Designing a minibinder for SdhE

The FAD assembly factor SdhE from Sphingobium poses a problem of mixed chemistry. At the site considered here, greasy methionines, leucines and valines lie beside charged side chains and loops with exposed backbone. A binder has to cover the greasy parts without stranding polar groups away from water.

The target sequence is: MDQDQRLKRLEFRAWHRGTREADYLMGGFFDAHAPRWGEAEIAWFERLLEEDDVDIMAWAMDMQPVPQAFDGPLMQAMQVLDYVPLPGSPESRKH

The starting design, a 65-residue minibinder, is: MNIEKLIRLIEMFLDKLIELAREVAFLAATGSSDEERARREFHLYAQFAMSLLKRLEKAEKEEQQ

The predicted pose of the binder on its target:
């Protein structure tokens, strides 16, 4: 699978978590950050999305310690929580 | 700016809490064994909402400076 196909699959996975809050947090993060990603960042996010949404959100909100496997600059960016789109915005409607 | 998006995130979690509260009330009224699961989920989302509200308070104080 080439990287363009991986990114399209990741976009779909990030926006189809099954709850509004998880979709917006993970999908919003993807939309805001993925344009600048290389292989390491893509692989990191692919691994992250295999985890339970509750755990991911708890790490992003500093409610649980971040596992060593996910600690780093991308998790720090996720913890800023400034990328969640407003309901009905073009970003949210795209998905 | 960041405060507006944080408020929207908080609203999404509060909407979820309302849904869970209604679910708990329904399951309790019908005697469903699923009531305990719904109550646990409500308390978890309450913790998320509380964490976000603390971030909002901090962000508002910083903007005043």
């Amino acid at each position: 699978m080439d990287q363009d196909q991986r990114l399209k699959r990741l976009e779909f996975r990030a926006w189809h978590r099954g709850t509004r809050e998880a979709d917006y947090l993970m999908g919003g993060f993807f939309d805001a950050h993925a344009p600048r990603w290389g292989e390491a960042e893509i692989a990191w996010f692919e691994r992250l999305l295999e985890e339970d949404d509750v755990d991911i959100m708890a790490w992003a909100m500093d409610m649980q310690p971040v596992p060593q496997a996910f600690d780093g600059p991308l998790m720090q960016a996720m913890q800023v929580l400034d990328y969640v789109p407003l309901p009905g915005s073009p970003e949210s409607r795209k998905h | 700016m960041n405060i507006e998006k944080l408020i929207r995130l908080i609203e999404m979690f509060l909407d979820k809490l309302i849904e869970l509260a209604r679910e708990v009330a329904f399951l309790a009224a019908t005697g469903s064994s699923d009531e305990e699961r719904a109550r646990r989920e409500f308390h978890l989302y309450a913790q998320f909402a509380m964490s976000l509200l603390k971030r909002l308070e901090k962000a508002e104080k910083e903007e005043q400076q």

The binder meets SdhE with two helices. On the first, L9, M12 and F13 cover a surface that includes target E21, Y24, M61 and V84. On the second, F48 lies against the target's methionine cluster of M57, M61 and M63, while Y45 and R55 supply polar contacts.

All structures and binding effects here come from computation rather than experiment. Each mutant is compared with the parent sequence, meaning the best binder so far, and replaces it only by doing better.

1. Is F13R better or worse at binding than the parent sequence? It is predicted to be far worse. F13, on the first helix, rests against target E21, M57 and M61, but the mutant has no reliable placement. Arginine could in principle pair with the glutamate, yet burying its charge beside methionines probably costs too much.

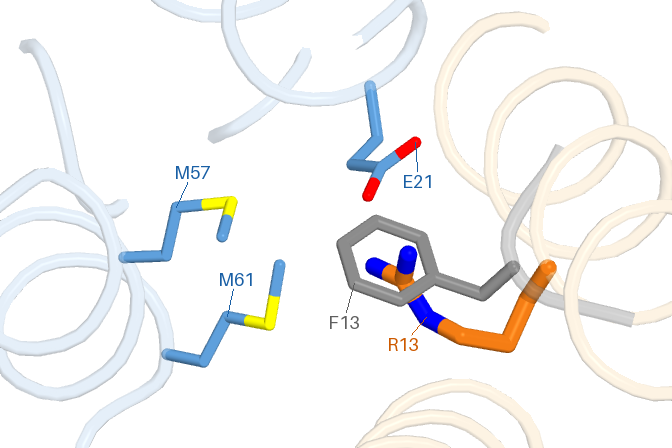
F13R overlaid on the earlier pose near target E21, M57 and M61, with the old side chain gray, the new one orange and target residues blue. Throughout, dashed lines are the polar contacts of just the one model drawn; a bond that most other predictions lack is treated as absent in the text.

2. If we swap in L9M, does the binder hold the target any differently? Yes, its modelled grip is much weaker. L9, on the first helix, nestles against target L81 and V84, and with methionine no convincing complex forms. Both residues are hydrophobic, so leucine's branched shape may be what matters.

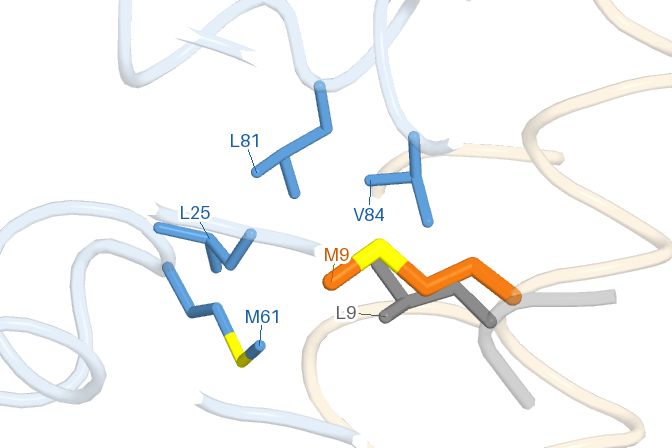
L9M beside target L25, M61, L81 and V84.

3. What does F13K do to affinity? It sharply reduces predicted affinity. Lysine removes the ring that lies on target M57 and M61, and the binding geometry becomes uncertain. As with arginine, the likely trouble is a charge on a largely nonpolar patch.

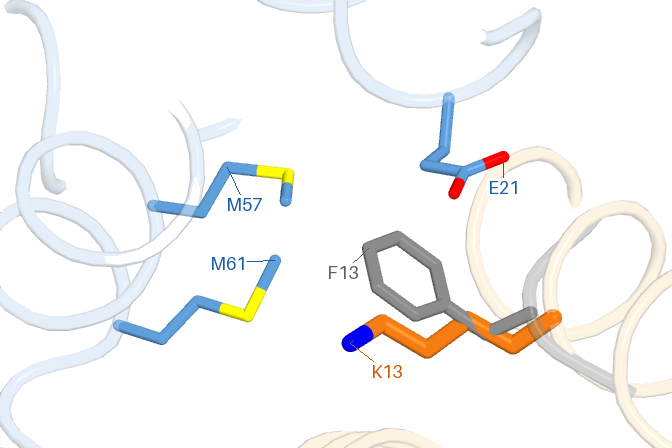
F13K overlaid on the earlier pose, with target E21, M57 and M61.

4. Does K5Q affect binding? It seems to: computed binding improves. K5, early in the first helix, hydrogen bonds to the backbone of target D82. Glutamine keeps that bond, adds another to the backbone of target V84, and settles against D82 and L86. Its amide can both donate and accept hydrogen bonds, which plausibly suits this exposed loop. K5Q joins the parent sequence.

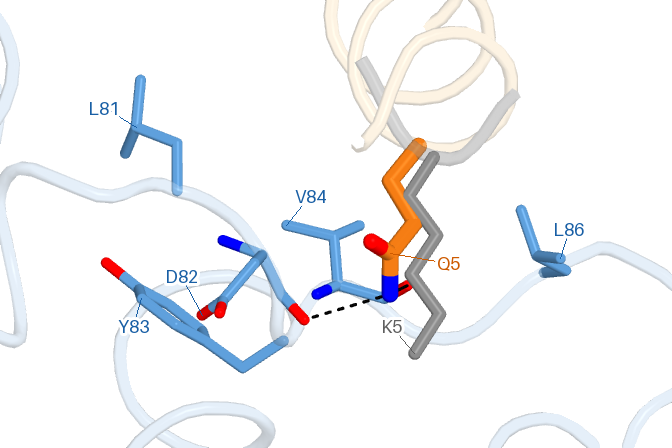
K5Q along target L81, D82, Y83, V84 and L86.

5. Is the mutant with Y45W and L52V a better or worse binder than the parent sequence? Far worse, by prediction. On the second helix, Y45 hydrogen bonds to target E21 and L52 touches target M61, whereas the mutant cannot be placed with confidence. Losing the hydroxyl, enlarging the ring or shortening the leucine could each be responsible.

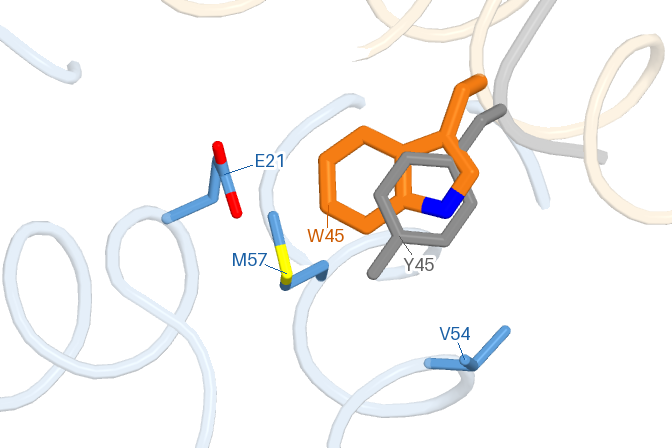
Y45W near target E21, V54 and M57.

6. With R8L and L14G swapped in, does the binder's hold change? Yes, it is expected to hold on better. R8 touches target P87 but sits near the like charge of target R20. Leucine removes that charge and spreads over target Y24, V84, L86 and P87, while binder R55 gains a hydrogen bond to the target's M61 backbone. Position 14, also on the first helix, makes no lasting contact before or after. R8L looks the likelier contributor, but the effects are not separated, and both substitutions carry forward.

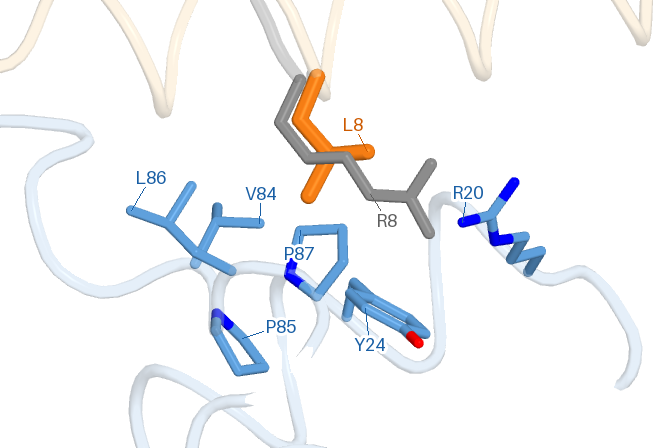
R8L among target R20, Y24, V84, L86 and P87.

7. What does E4H do to affinity? It leaves predicted affinity about the same. Near the start of the first helix, either side chain leans on target L86, suggesting that this contact does not need a negative charge. The parent sequence keeps E4.

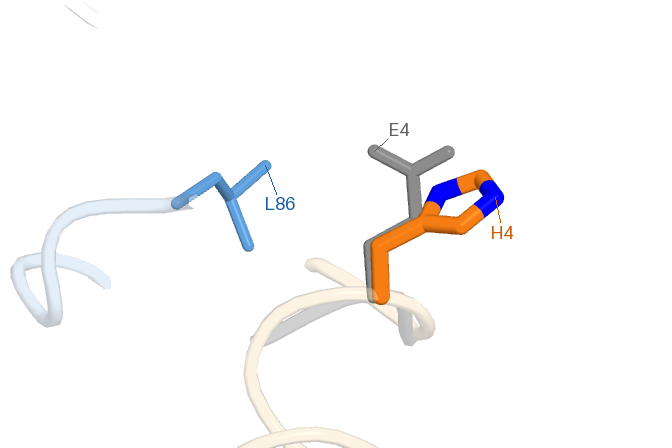
E4H next to target L86.

8. Do Y45R and R55T together affect binding? They seem to: modelled binding weakens greatly, with no dependable arrangement of the complex. In the parent sequence, Y45 hydrogen bonds to target E21, while R55 forms a salt bridge with target D62 and bonds to the backbone of M61 and Q79. Threonine is probably too short to do the same, though either substitution could cause the loss.

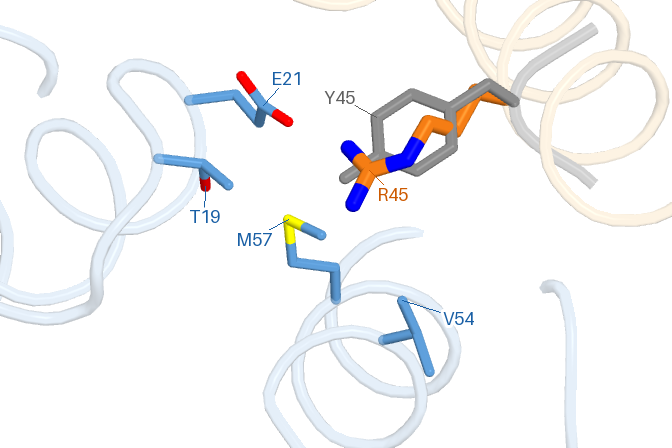
Y45R overlaid on the earlier pose, with target T19, E21, V54 and M57.

9. Does L8G bind better or worse than the parent sequence? It is computed to bind worse. Where leucine covers target Y24, V84, L86 and P87, glycine only grazes the last two. Binder K16 picks up a contact with target E21, but binder Q5, F48 and R55 each lose an interaction. Leucine's bulk appears useful, and glycine may also loosen the helix.

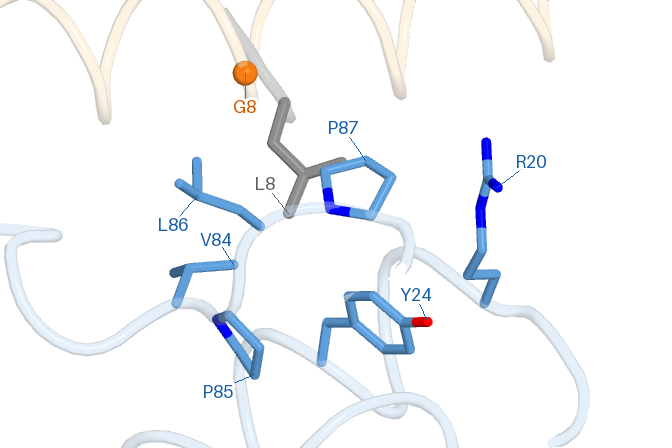
L8G facing target Y24, V84, L86 and P87.

10. If we introduce F48W and L52M, is the grip any different? Not really; the prediction is much as before. Tryptophan stays on target V54 and the methionine cluster but loses A58, while methionine keeps target M61 and reaches L81. Elsewhere, binder Q5 loses its hydrogen bonds to the target backbone. Gains and losses may cancel, and neither substitution is kept.

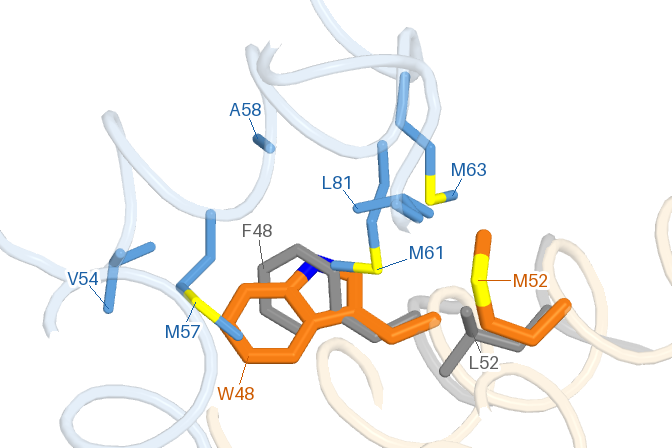
F48W and L52M against target V54, M57, A58, M61, M63 and L81.

11. What do K16Y and F48V do to affinity? Expected affinity falls steeply, and no trustworthy pose emerges. K16, on the first helix, only brushes target T19 and E21, whereas F48 spans target V54, A58 and the methionine cluster. Valine probably cannot fill that space, although the new tyrosine may share the blame.

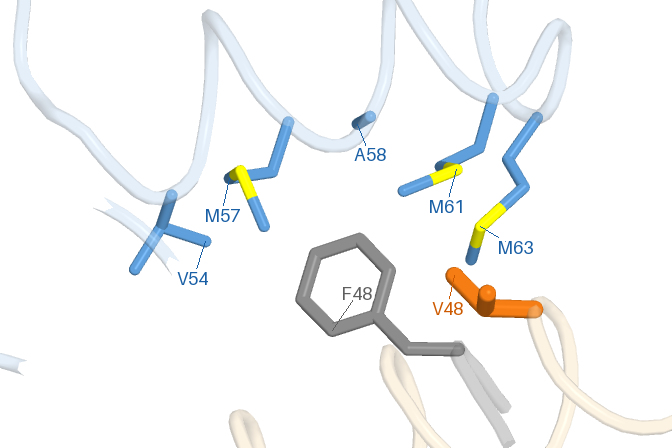
F48V with target V54, M57, A58, M61 and M63.

12. Does combining M12E with Q47L affect binding? Apparently so: predicted binding is far weaker, and the binder sits differently. M12 lies across target R20, E21 and Y24, but the glutamate ends up just skimming target M63. Position 47, on the second helix, moves from the fringe of M63 onto target E21 and P87. Repulsion from E21 or a competing greasy contact through leucine might drive the shift.

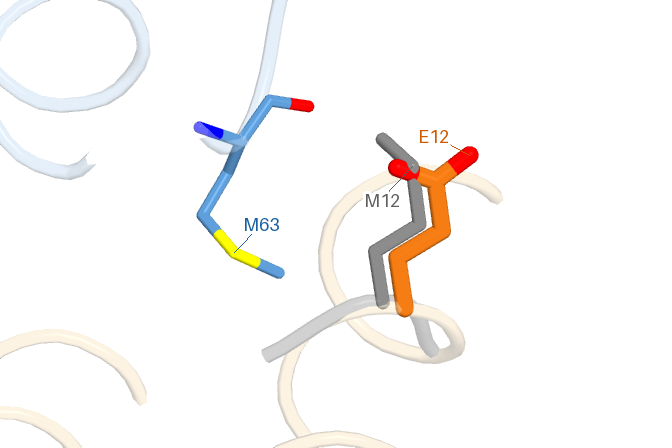
M12E near target M63, with the old binder overlaid on the new pose.

13. Is the mutant with L9N and L52E better or worse than the parent sequence? Its computed binding is far worse. In the parent sequence, L9 now touches target L25 and V84, and L52 touches target M61. The mutant finds no clear docking position, plausibly because polar groups would give up water for little return on these surfaces. The individual effects are unknown.

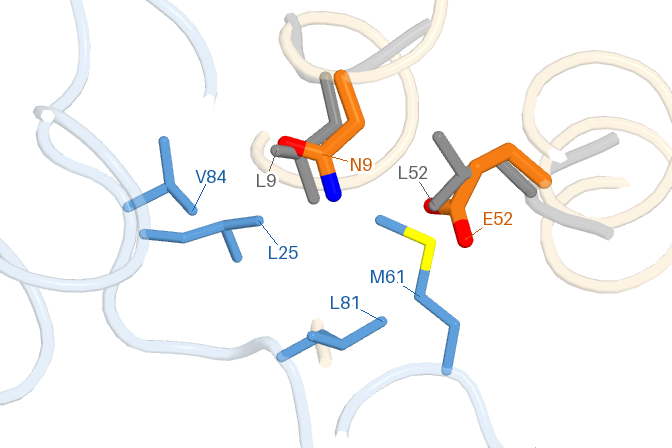
L9N and L52E overlaid on the earlier pose, with target L25, M61, L81 and V84.

14. If we swap in S51N, does the hold change? Yes, the binder is predicted to hold on better. By this stage S51, on the second helix, only rests on target M63. Asparagine keeps that contact and hydrogen bonds to the backbone of target M61, as serine does in the starting design, perhaps helped by its longer reach. Binder F13 also gains target L25, while R55 loses its bond to target Q79. S51N joins the parent sequence.

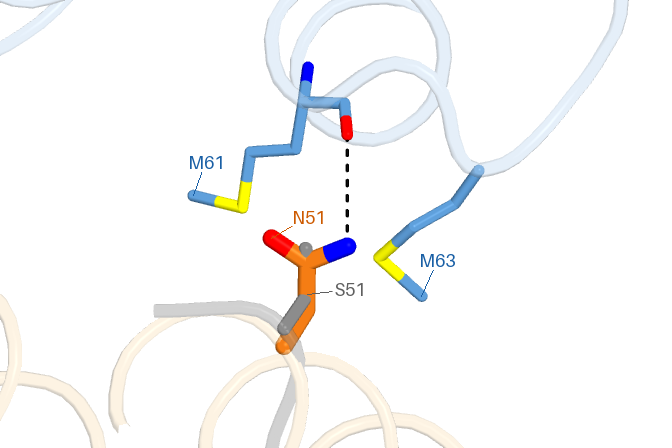
S51N beside target M61 and M63.

15. What does M12L do to affinity? Modelled affinity hardly moves. Leucine covers target R20, E21 and Y24 just as methionine does, so either hydrophobic chain seems adequate. Added contacts from binder K16 and Y45 bring no clear benefit, and M12 stays.

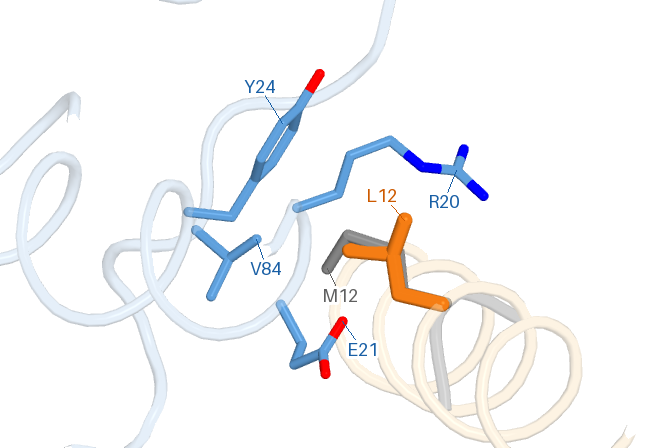
M12L with target R20, E21, Y24 and V84.

16. Does K16R affect binding? It doesn't appear to in the prediction. Lysine scarcely reaches target T19 and E21, while arginine contacts both and forms a salt bridge with E21. The cost of taking those charges out of water may offset the gain, and K16 stays.

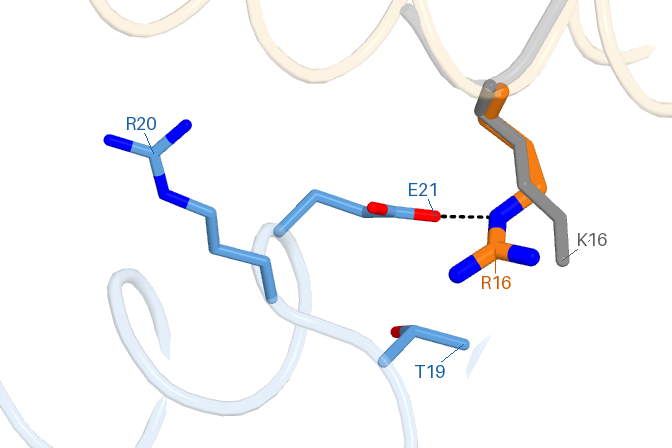
K16R near target T19, R20 and E21.

17. Is H43K better or worse at binding than the parent sequence? They are predicted to be comparable. Neither side chain at this second-helix position steadily touches the target. Binder R55 loses its salt bridge with target D62 at no evident cost, which the contacts do not explain. H43 stays.

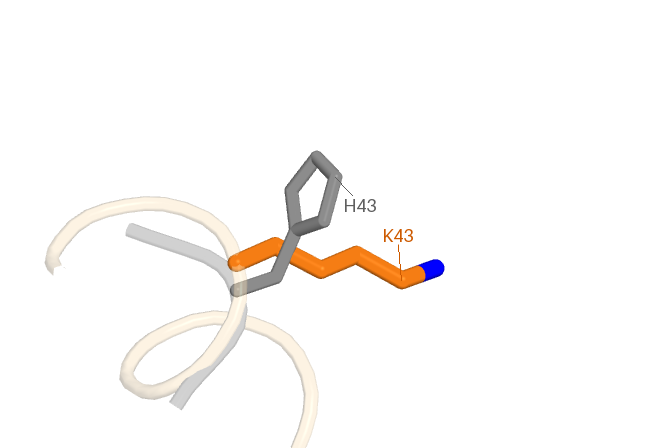
H43K, with no target residue close enough to draw.

18. With E62A swapped in, does the binder hold on any differently? Not really; the computed hold is about the same. Near the end of the second helix, neither glutamate nor alanine engages the target, so the charge probably matters little. The substitution is not kept.

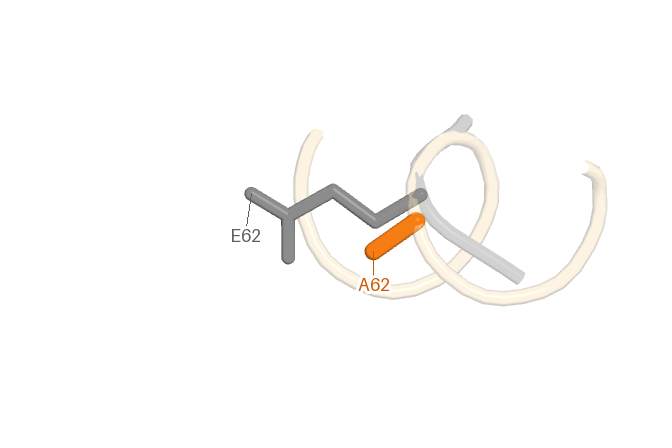
E62A, with no target residue near enough to show.

The best design carries K5Q, R8L, L14G and S51N. It has a confidently modelled interface and is predicted to bind far better than the starting design.

Its sequence is: MNIEQLILLIEMFGDKLIELAREVAFLAATGSSDEERARREFHLYAQFAMNLLKRLEKAEKEEQQ

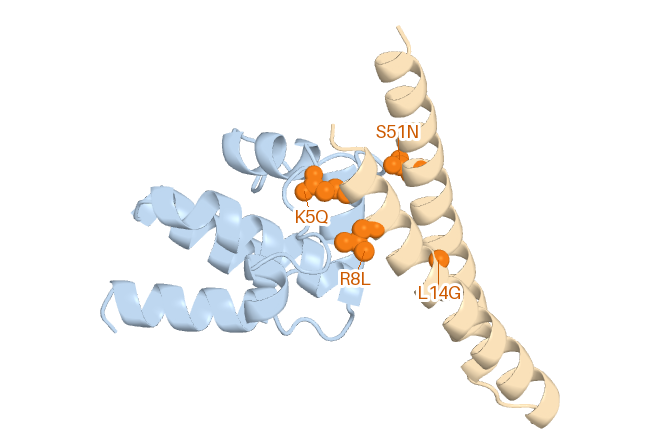
The final complex, with the target pale blue, the binder pale orange and side chains that differ from the start as orange spheres.

The predictions favor a well-fitted hydrophobic center. Binder F13 and F48 put aromatic rings on the target's methionines, supported by L52, while L9 fits against target L25 and V84. Position 12 accepts methionine or leucine, and tryptophan at 48 is tolerated together with methionine at 52. Leucine at 8 extends the cover to target Y24 and L86.

Around that center, the predictions favor neutral amides at binder positions 5 and 51 that reach the target's backbone. The best design also pairs binder Y45 with target E21, binder R55 with target D62 and binder D15 with target R20, though none of these positions is tested alone. The substitutions tried singly at 4, 16, 43 and 62 make little difference. The changes to avoid are positive charge at 13, methionine at 9 and glycine at 8, and the paired mutants suggest caution about making the central side chains smaller or more polar.